# A nanobody at the helical face of a GIY-YIG domain-containing protein

One helical arginine stood at the center of the site on the target, a GIY-YIG domain-containing protein. The starting nanobody (VHH) met it with two salt bridges and a pair of backbone hydrogen bonds. All structures here were computed, so every effect on binding is a prediction rather than a measurement.

Target sequence: MPTKRPGRYWAYLLQCADGTYYAGSTNDVAGRIRLHNAGRGAKYVRGRAPASLVYMKRYHSCSTAMAAEWRLKRLTRREKMRLALAYKRVKHGAPLHY

Starting nanobody, numbered sequentially rather than by an antibody scheme: QVQLQESGGGLVQPGGSLRLSCAASGRISRIDLMSWFRQAPGKEREFVAVALSIGGETFYADSVQGRFTVSRDDAKNTVYLQMNSLKPEDTAVYYCAIDLGRTDTVKYDYWGQGTQVTVSA

Folding the sequences together gives this model.
Amino acid sequence: MPTKRPGRYWAYLLQCADGTYYAGSTNDVAGRIRLHNAGRGAKYVRGRAPASLVYMKRYHSCSTAMAAEWRLKRLTRREKMRLALAYKRVKHGAPLHY
Amino acid sequence: QVQLQESGGGLVQPGGSLRLSCAASGRISRIDLMSWFRQAPGKEREFVAVALSIGGETFYADSVQGRFTVSRDDAKNTVYLQMNSLKPEDTAVYYCAIDLGRTDTVKYDYWGQGTQVTVSA
Repeated sequence: MPTKRPGRYWAYLLQCADGTYYAGSTNDVAGRIRLHNAGRGAKYVRGRAPASLVYMKRYHSCSTAMAAEWRLKRLTRREKMRLALAYKRVKHGAPLHY
Repeated sequence: QVQLQESGGGLVQPGGSLRLSCAASGRISRIDLMSWFRQAPGKEREFVAVALSIGGETFYADSVQGRFTVSRDDAKNTVYLQMNSLKPEDTAVYYCAIDLGRTDTVKYDYWGQGTQVTVSA
């Protein structure tokens, strides 16, 4: 993602239909999820749709969001599960804002 | 088996700052979530902030985002809440709570007794 696009960037986790997790980064979370679930996103998710958003965090640059994505990918499955559970507890009943 | 002790509460003027601390003691080896909650008079207790053991991750309630910072010191089993730009609506008893991460759910196993924060002119 080029540094010429100031604004809102995100690192996120999806939980796939088989219970596994996918990490990504984007400047448009809603659009990215629609692509994943329409079979036009990442190869990993295409075989495991539908996927639902279970964690996201905003960054002010593409590079920091991509660094955060890298950290998410390094997490074990249990660590991803614990992160998603904590996020859900915080956002329980609240609509996602992105 | 685990005791939580909050400190740092008090009376401040609007726009002021306070730093809360909560130390966990007893027979613990690792704490997964260290969280702050608050309860204003006549209101339900609400989530404020959490520091996860994972990668320094933190989450905040929307009402405090950008004004409060949670951090933890794992060597001391202590969580902190730096509260800046305080408003009268931040007036509440602030509670520390921890989840040891031993199950596939989030449930706060231990709670402190609370520390009063009052924001008044």

That arginine, target Arg82, paired with binder Asp32 in CDR1 and Asp99 in CDR3. The CDR3 loop followed the target helix from Arg78 to Arg89, while CDR2 covered a largely hydrophobic surface around target Leu83 and Ala86. Each mutant was compared with the reference, meaning the best design up to that point.

## CDR3 along the arginine-rich helix

The first mutant, Gly101Gln, replaced a binder glycine that formed a backbone hydrogen bond with target Arg78. Its predicted affinity was severely compromised. No reliable pose emerged, so the cause was uncertain, although the loop may have needed the small size or backbone freedom of glycine.

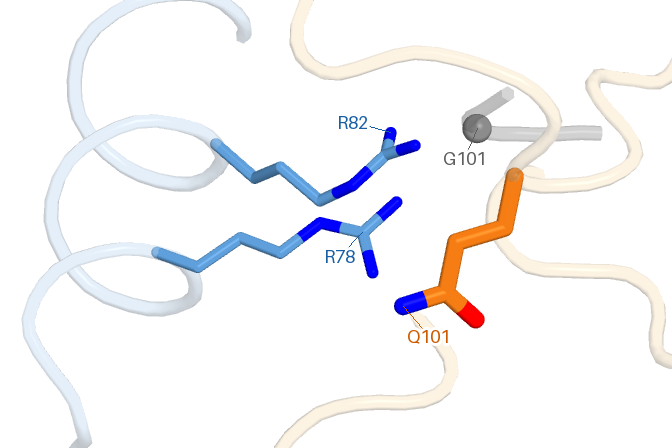
Gly101Gln near target Arg78 and Arg82, with the old side chain gray, the new one orange and target residues blue. Throughout, dashed lines are the polar contacts of just the one model drawn; the discussion ignores those that don't recur across predictions.

Val106Ile enlarged a binder side chain that rested against target Leu85 and Arg89. The predicted outcome was a gain of affinity. Isoleucine kept both contacts, reached target Ala86 and added a backbone hydrogen bond to Arg89, suggesting that one more carbon seated the loop more snugly. This mutant became the reference.

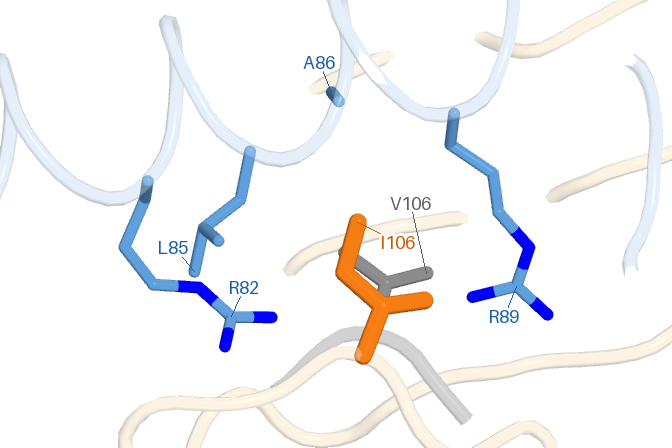
Val106Ile beside target Leu85, Ala86 and Arg89.

Tyr108Asn removed a binder ring that only grazed target Arg89 and Tyr98. Modeled affinity for the target was reduced, and tyrosine was retained. Asparagine kept just a marginal contact with Arg89, and such faint contacts did little to explain the loss.

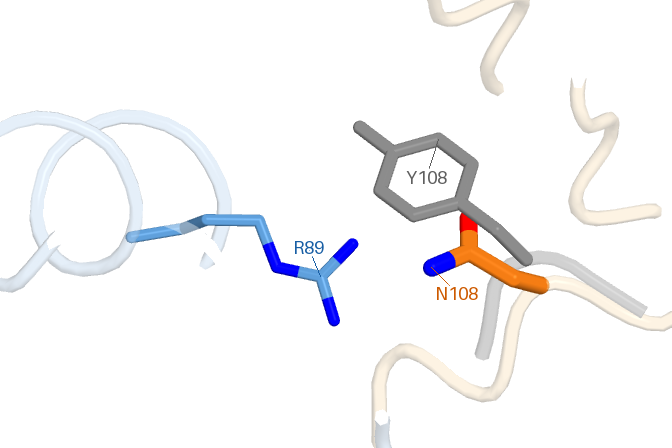
Tyr108Asn beside target Arg89.

Gly101Asp put an acid in place of the binder glycine bonded to target Arg78. With this substitution, the binder was expected to underperform the reference. Aspartate formed salt bridges with target Arg78 and Arg82, but these apparently did not repay the cost of losing glycine, perhaps loop strain or the removal of water from a charge. Glycine stayed.

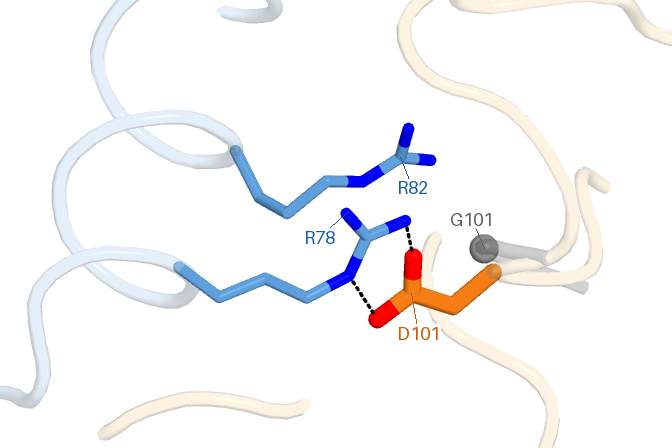
Gly101Asp with target Arg78 and Arg82.

## The acidic side chains of CDR2 and CDR3

Glu57Asp shortened a CDR2 residue that hydrogen-bonded to target Tyr55 and lay against Leu83. Computed affinity was badly compromised, and the mutant was set aside. Aspartate kept both contacts and made a salt bridge with target Lys57, but binder Ile54 lost touch with Leu83. The shorter side chain may have tugged the loop out of position.

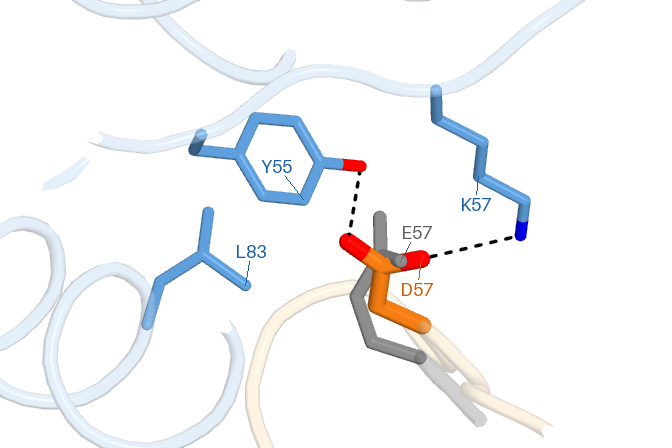
Glu57Asp with target Tyr55, Lys57 and Leu83.

Asp99Glu lengthened the CDR3 acid paired with target Arg82. The predicted outcome was a large loss of affinity, so aspartate remained. The mutant could not be placed with confidence. Because its charge was unchanged, the salt bridge or the loop around it probably depended on exact side-chain length.

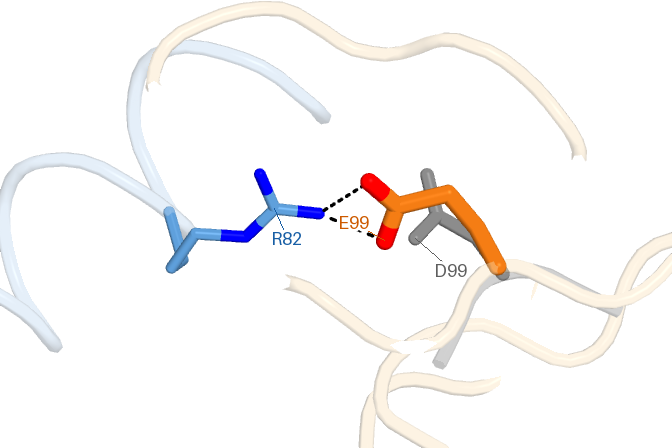
Asp99Glu beside target Arg82.

## CDR2 and the neighboring CDR3 turn

Phe59Gly deleted a binder ring that touched target Tyr55, Leu83, Ala86, Tyr87 and Val90. Predicted affinity for the target fell sharply, and phenylalanine was kept. No convincing complex was found, consistent with the removal of a hydrophobic anchor spanning the target's helix and strand.

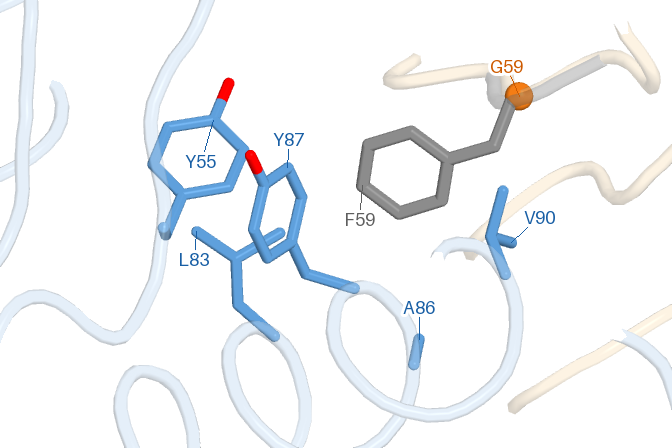
Phe59Gly laid onto the earlier design's pose, with target Tyr55, Leu83, Ala86, Tyr87 and Val90.

Gly55Leu added a side chain at a CDR2 position with no lasting target contact. As long as it carried this leucine, the binder was expected to outbind the reference. The new side chain settled against target Arg71 and Leu75. Binder Ile54 also gained contact with target Arg82, while binder Glu57 and Phe59 lost theirs with Leu83. The added nonpolar surface probably outweighed those losses, and Val106Ile + Gly55Leu became the reference.

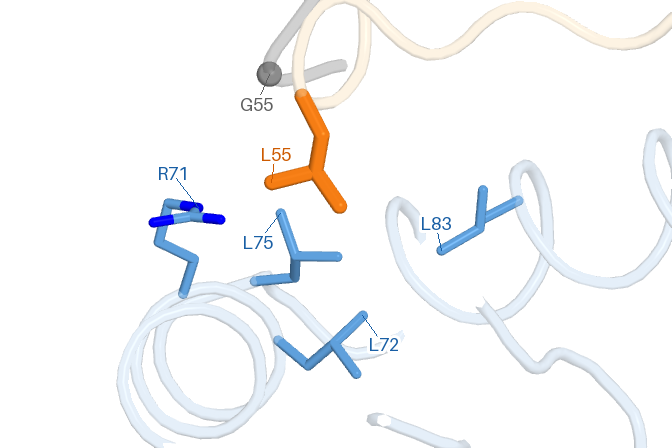
Gly55Leu with target Arg71, Leu72, Leu75 and Leu83.

Gly101Glu introduced a longer acid where the binder's glycine made its backbone bond to target Arg78. Modeled affinity was compromised, and the reference stood. Glutamate merely brushed target Arg78, Glu79 and Arg82. Since glutamine and aspartate had also fared worse, the likely problem was giving up glycine, whether the replacement was neutral or acidic.

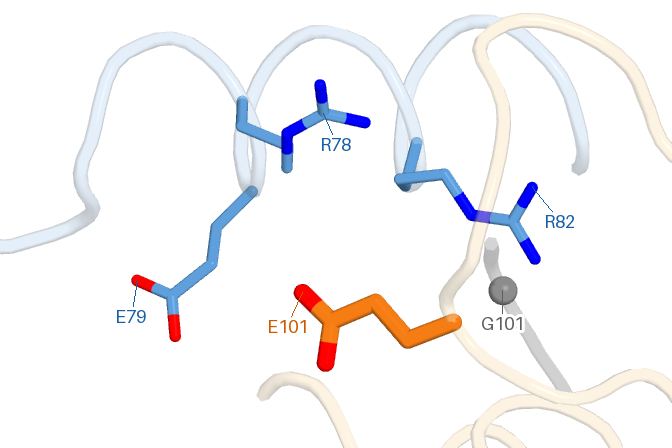
Gly101Glu near target Arg78, Glu79 and Arg82.

Phe59Asp placed a charge where the binder's ring now met target Tyr55, Ala86, Tyr87 and Val90. The prediction was a heavy loss of affinity, and the substitution was dropped. As with glycine, there was no dependable pose. A small carboxylate presumably could not stand in for a broad ring on this nonpolar surface.

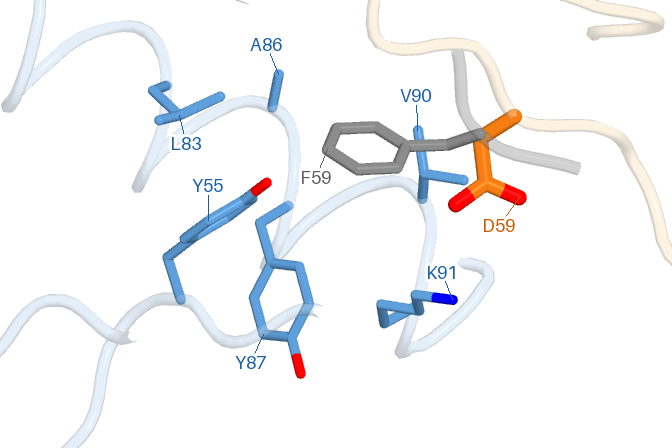
Phe59Asp with target Tyr55, Ala86, Tyr87 and Val90.

Ile54Ala trimmed a binder residue lying against target Leu75, Glu79 and Arg82. Computed affinity for the target was reduced, so isoleucine stayed. Alanine scarcely reached Leu75. The larger side chain had probably served to cover both that leucine and the hydrocarbon stems of its charged neighbors.

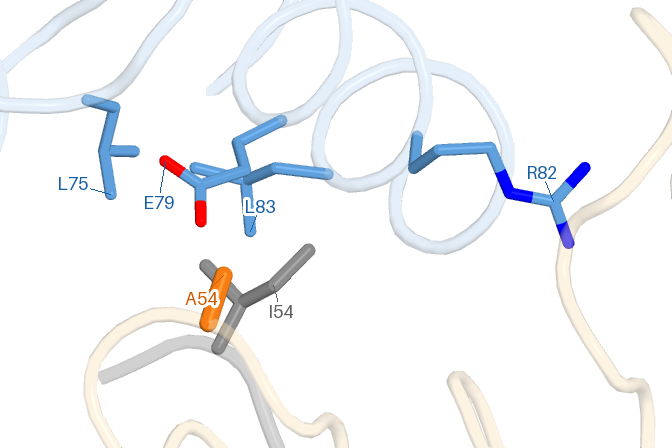
Ile54Ala with target Leu75, Glu79, Arg82 and Leu83.

## CDR3 beside target Leu85

Ile106Pro altered the binder residue that touched target Leu85, Ala86 and Arg89. With proline included, the binder was predicted to fall short of the reference, which was retained. Proline kept the backbone bond to Arg89 but packed only against Leu85, and binder Thr105 lost its backbone bond to target Arg82. The rigid ring likely reshaped this stretch of the loop.

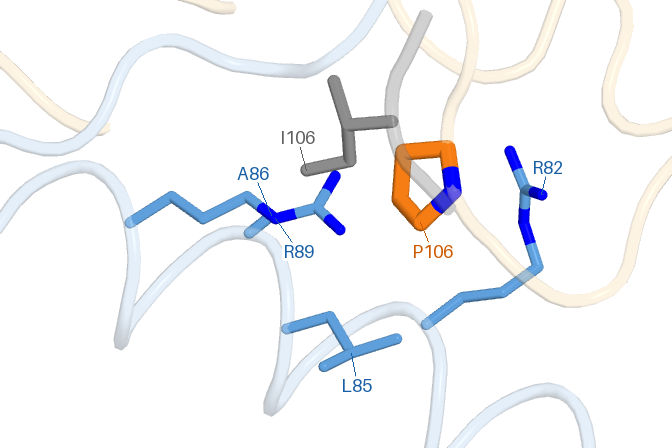
Ile106Pro with target Arg82, Leu85, Ala86 and Arg89.

Ile106Glu exchanged the same isoleucine, with its largely nonpolar contacts, for an acid. Predicted affinity was greatly compromised, and the mutant was discarded. Glutamate touched only target Arg89. Binder Asp99 gained a salt bridge to that arginine, but backbone bonds from binder Thr103 to target Arg78 and from Thr105 to Arg82 disappeared. Without its hydrophobic anchor, CDR3 seemed to have shifted.

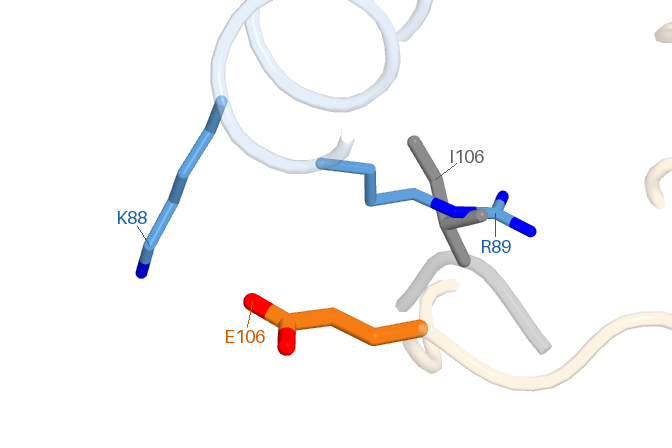
Ile106Glu near target Lys88 and Arg89, with the old binder laid onto the new pose.

Thr105Tyr enlarged a binder residue that engaged target Arg82 through a backbone hydrogen bond. The predicted outcome was essentially no change in affinity. The bond persisted, although binder Ile106 lost contact with target Ala86. The backbone appeared to matter more here than the side chain, and the reference kept threonine.

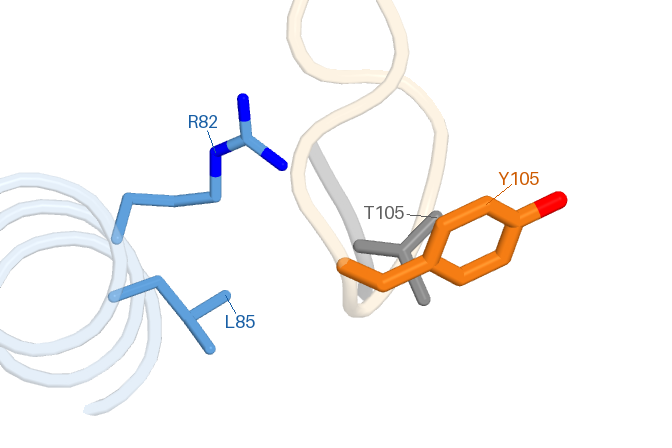
Thr105Tyr beside target Arg82 and Leu85.

## Around target Leu83 and Ala86

Leu52Phe put a ring in place of the CDR2 leucine seated on target Leu83 and Ala86. Modeled affinity for the target was much reduced, and leucine stayed. Phenylalanine kept both contacts and others appeared, including a salt bridge from binder Arg30 to target Glu79. However, binder Gly101 and Thr103 lost their backbone bonds to target Arg78, suggesting that the extra bulk tilted the nanobody.

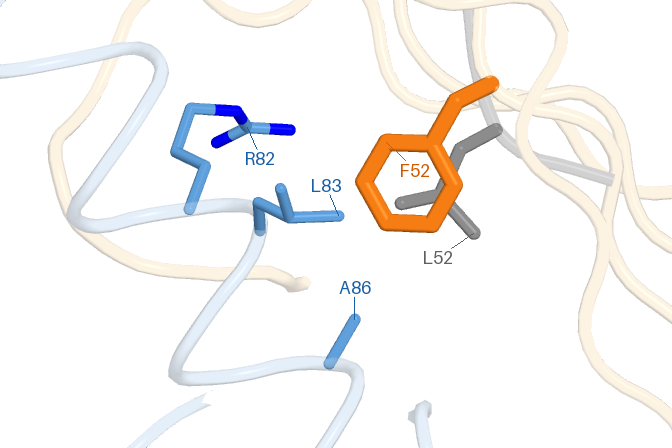
Leu52Phe with target Arg82, Leu83 and Ala86.

Leu52Tyr offered a hydroxyl-bearing ring to the same two target residues. As long as it included this tyrosine, the binder was expected to trail far behind the reference, so the change was not adopted. No trustworthy pose was obtained, but crowding was again a plausible cause.

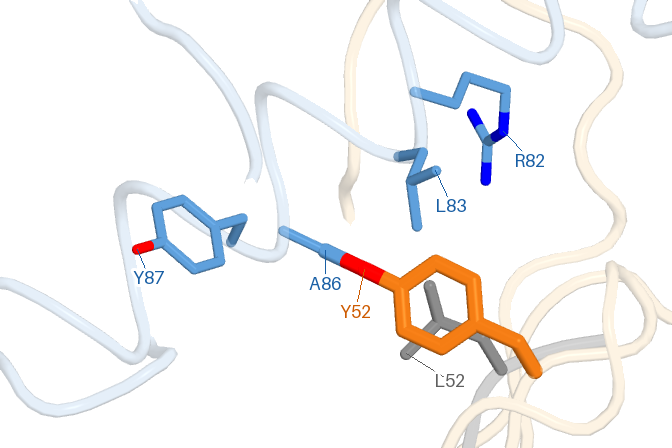
Leu52Tyr with target Arg82, Leu83, Ala86 and Tyr87.

Leu52Gly instead removed the binder side chain covering target Leu83 and Ala86. Computed affinity was severely compromised, and leucine was again retained. Glycine made no stable contact, and binder Glu57 lost its links to target Tyr55 and Lys57. Together with the aromatic mutants, this suggested a space closely matched to leucine.

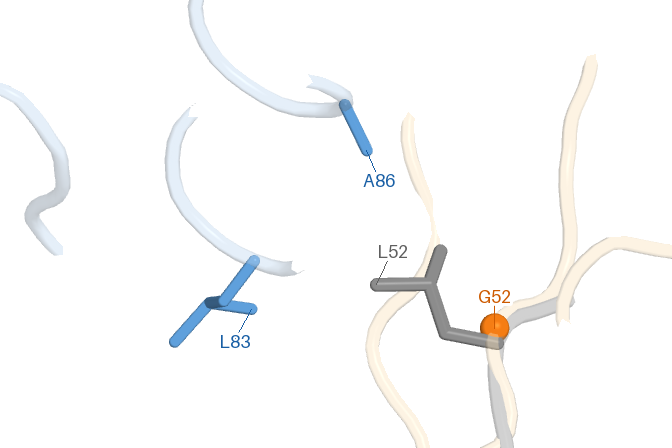
Leu52Gly beside target Leu83 and Ala86.

Glu57Asp was then repeated in the reference containing Leu55, where the binder's glutamate lay against target Tyr55 and Lys57 and bonded to both. The predicted outcome was a loss of affinity, so glutamate remained. Aspartate preserved the hydrogen bond and salt bridge but no longer packed against Lys57. In both backgrounds, the longer acid seemed to reach the target strand more comfortably.

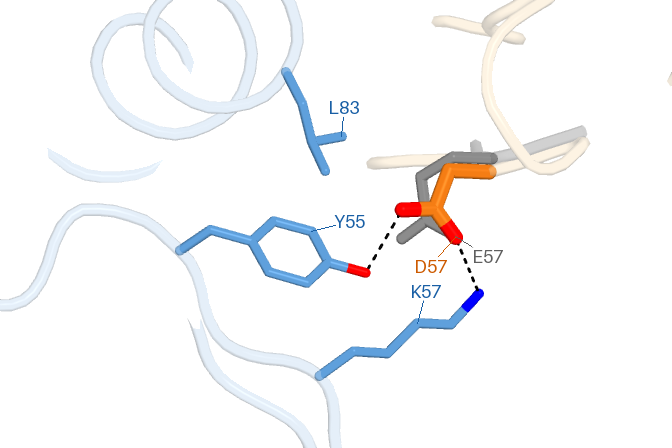
Glu57Asp near target Tyr55, Lys57 and Leu83.

Leu33His changed a CDR1 residue that only skimmed target Arg82 and Ala86. Predicted affinity for the target was reduced, and the substitution was left out. Histidine made equally faint contacts, yet binder Gly101 and Thr103 lost their backbone bonds to target Arg78. Leucine may therefore have supported CDR3 from within the nanobody.

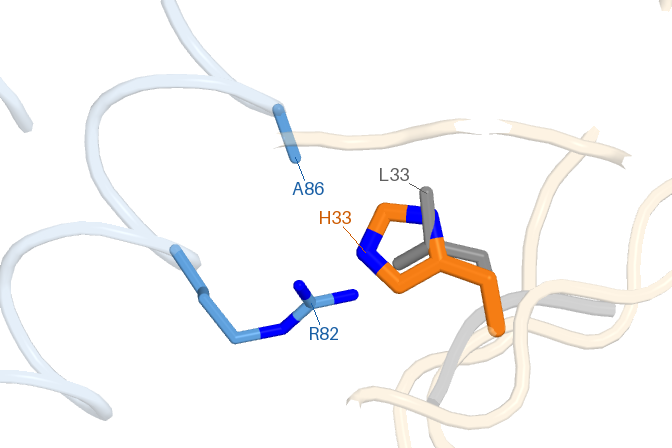
Leu33His near target Arg82 and Ala86.

## The whole interface

The best design was Gly55Leu + Val106Ile. It was predicted to bind far better than the starting nanobody, with moderate confidence in the modeled interface.

Final sequence: QVQLQESGGGLVQPGGSLRLSCAASGRISRIDLMSWFRQAPGKEREFVAVALSILGETFYADSVQGRFTVSRDDAKNTVYLQMNSLKPEDTAVYYCAIDLGRTDTIKYDYWGQGTQVTVSA

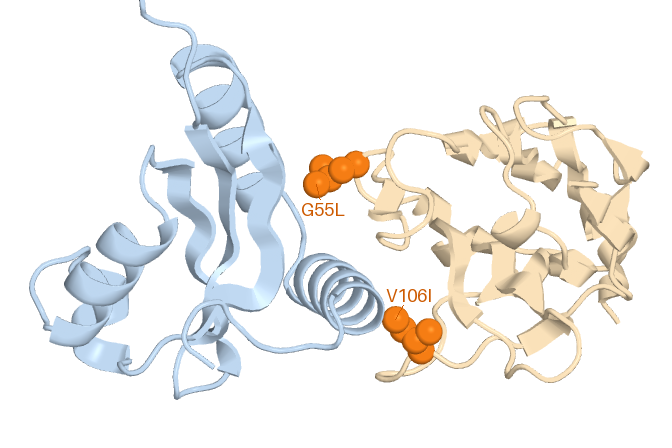
The final complex, with the target pale blue, the binder pale orange and the Gly55Leu + Val106Ile side chains as orange spheres.

The predictions favored a binder that extended its aliphatic contacts at both ends of the site, with Leu55 against target Arg71 and Leu75, and Ile106 against target Leu85, Ala86 and Arg89. In the binder's hydrophobic patch, they favored an aromatic Phe59, a branched Ile54 and a medium-sized Leu52. The preferred binder acids were a short Asp99 for target Arg82 and a longer Glu57 for target Tyr55 and Lys57. Binder Asp32 and Asp104 supplied further salt bridges but were never varied.

The predictions also favored preserving the CDR3 backbone bonds to target Arg78 and Arg82, with glycine at binder position 101, whereas position 105 accepted threonine or tyrosine. They weighed against rings or glycine at position 52, acids at 59 or 106, proline at 106, truncation at 54 or 59, and the polar replacements tried at Leu33 and Tyr108. Although this target surface was rich in arginine, no added acid improved predicted binding, and both gains came from well-placed aliphatic side chains.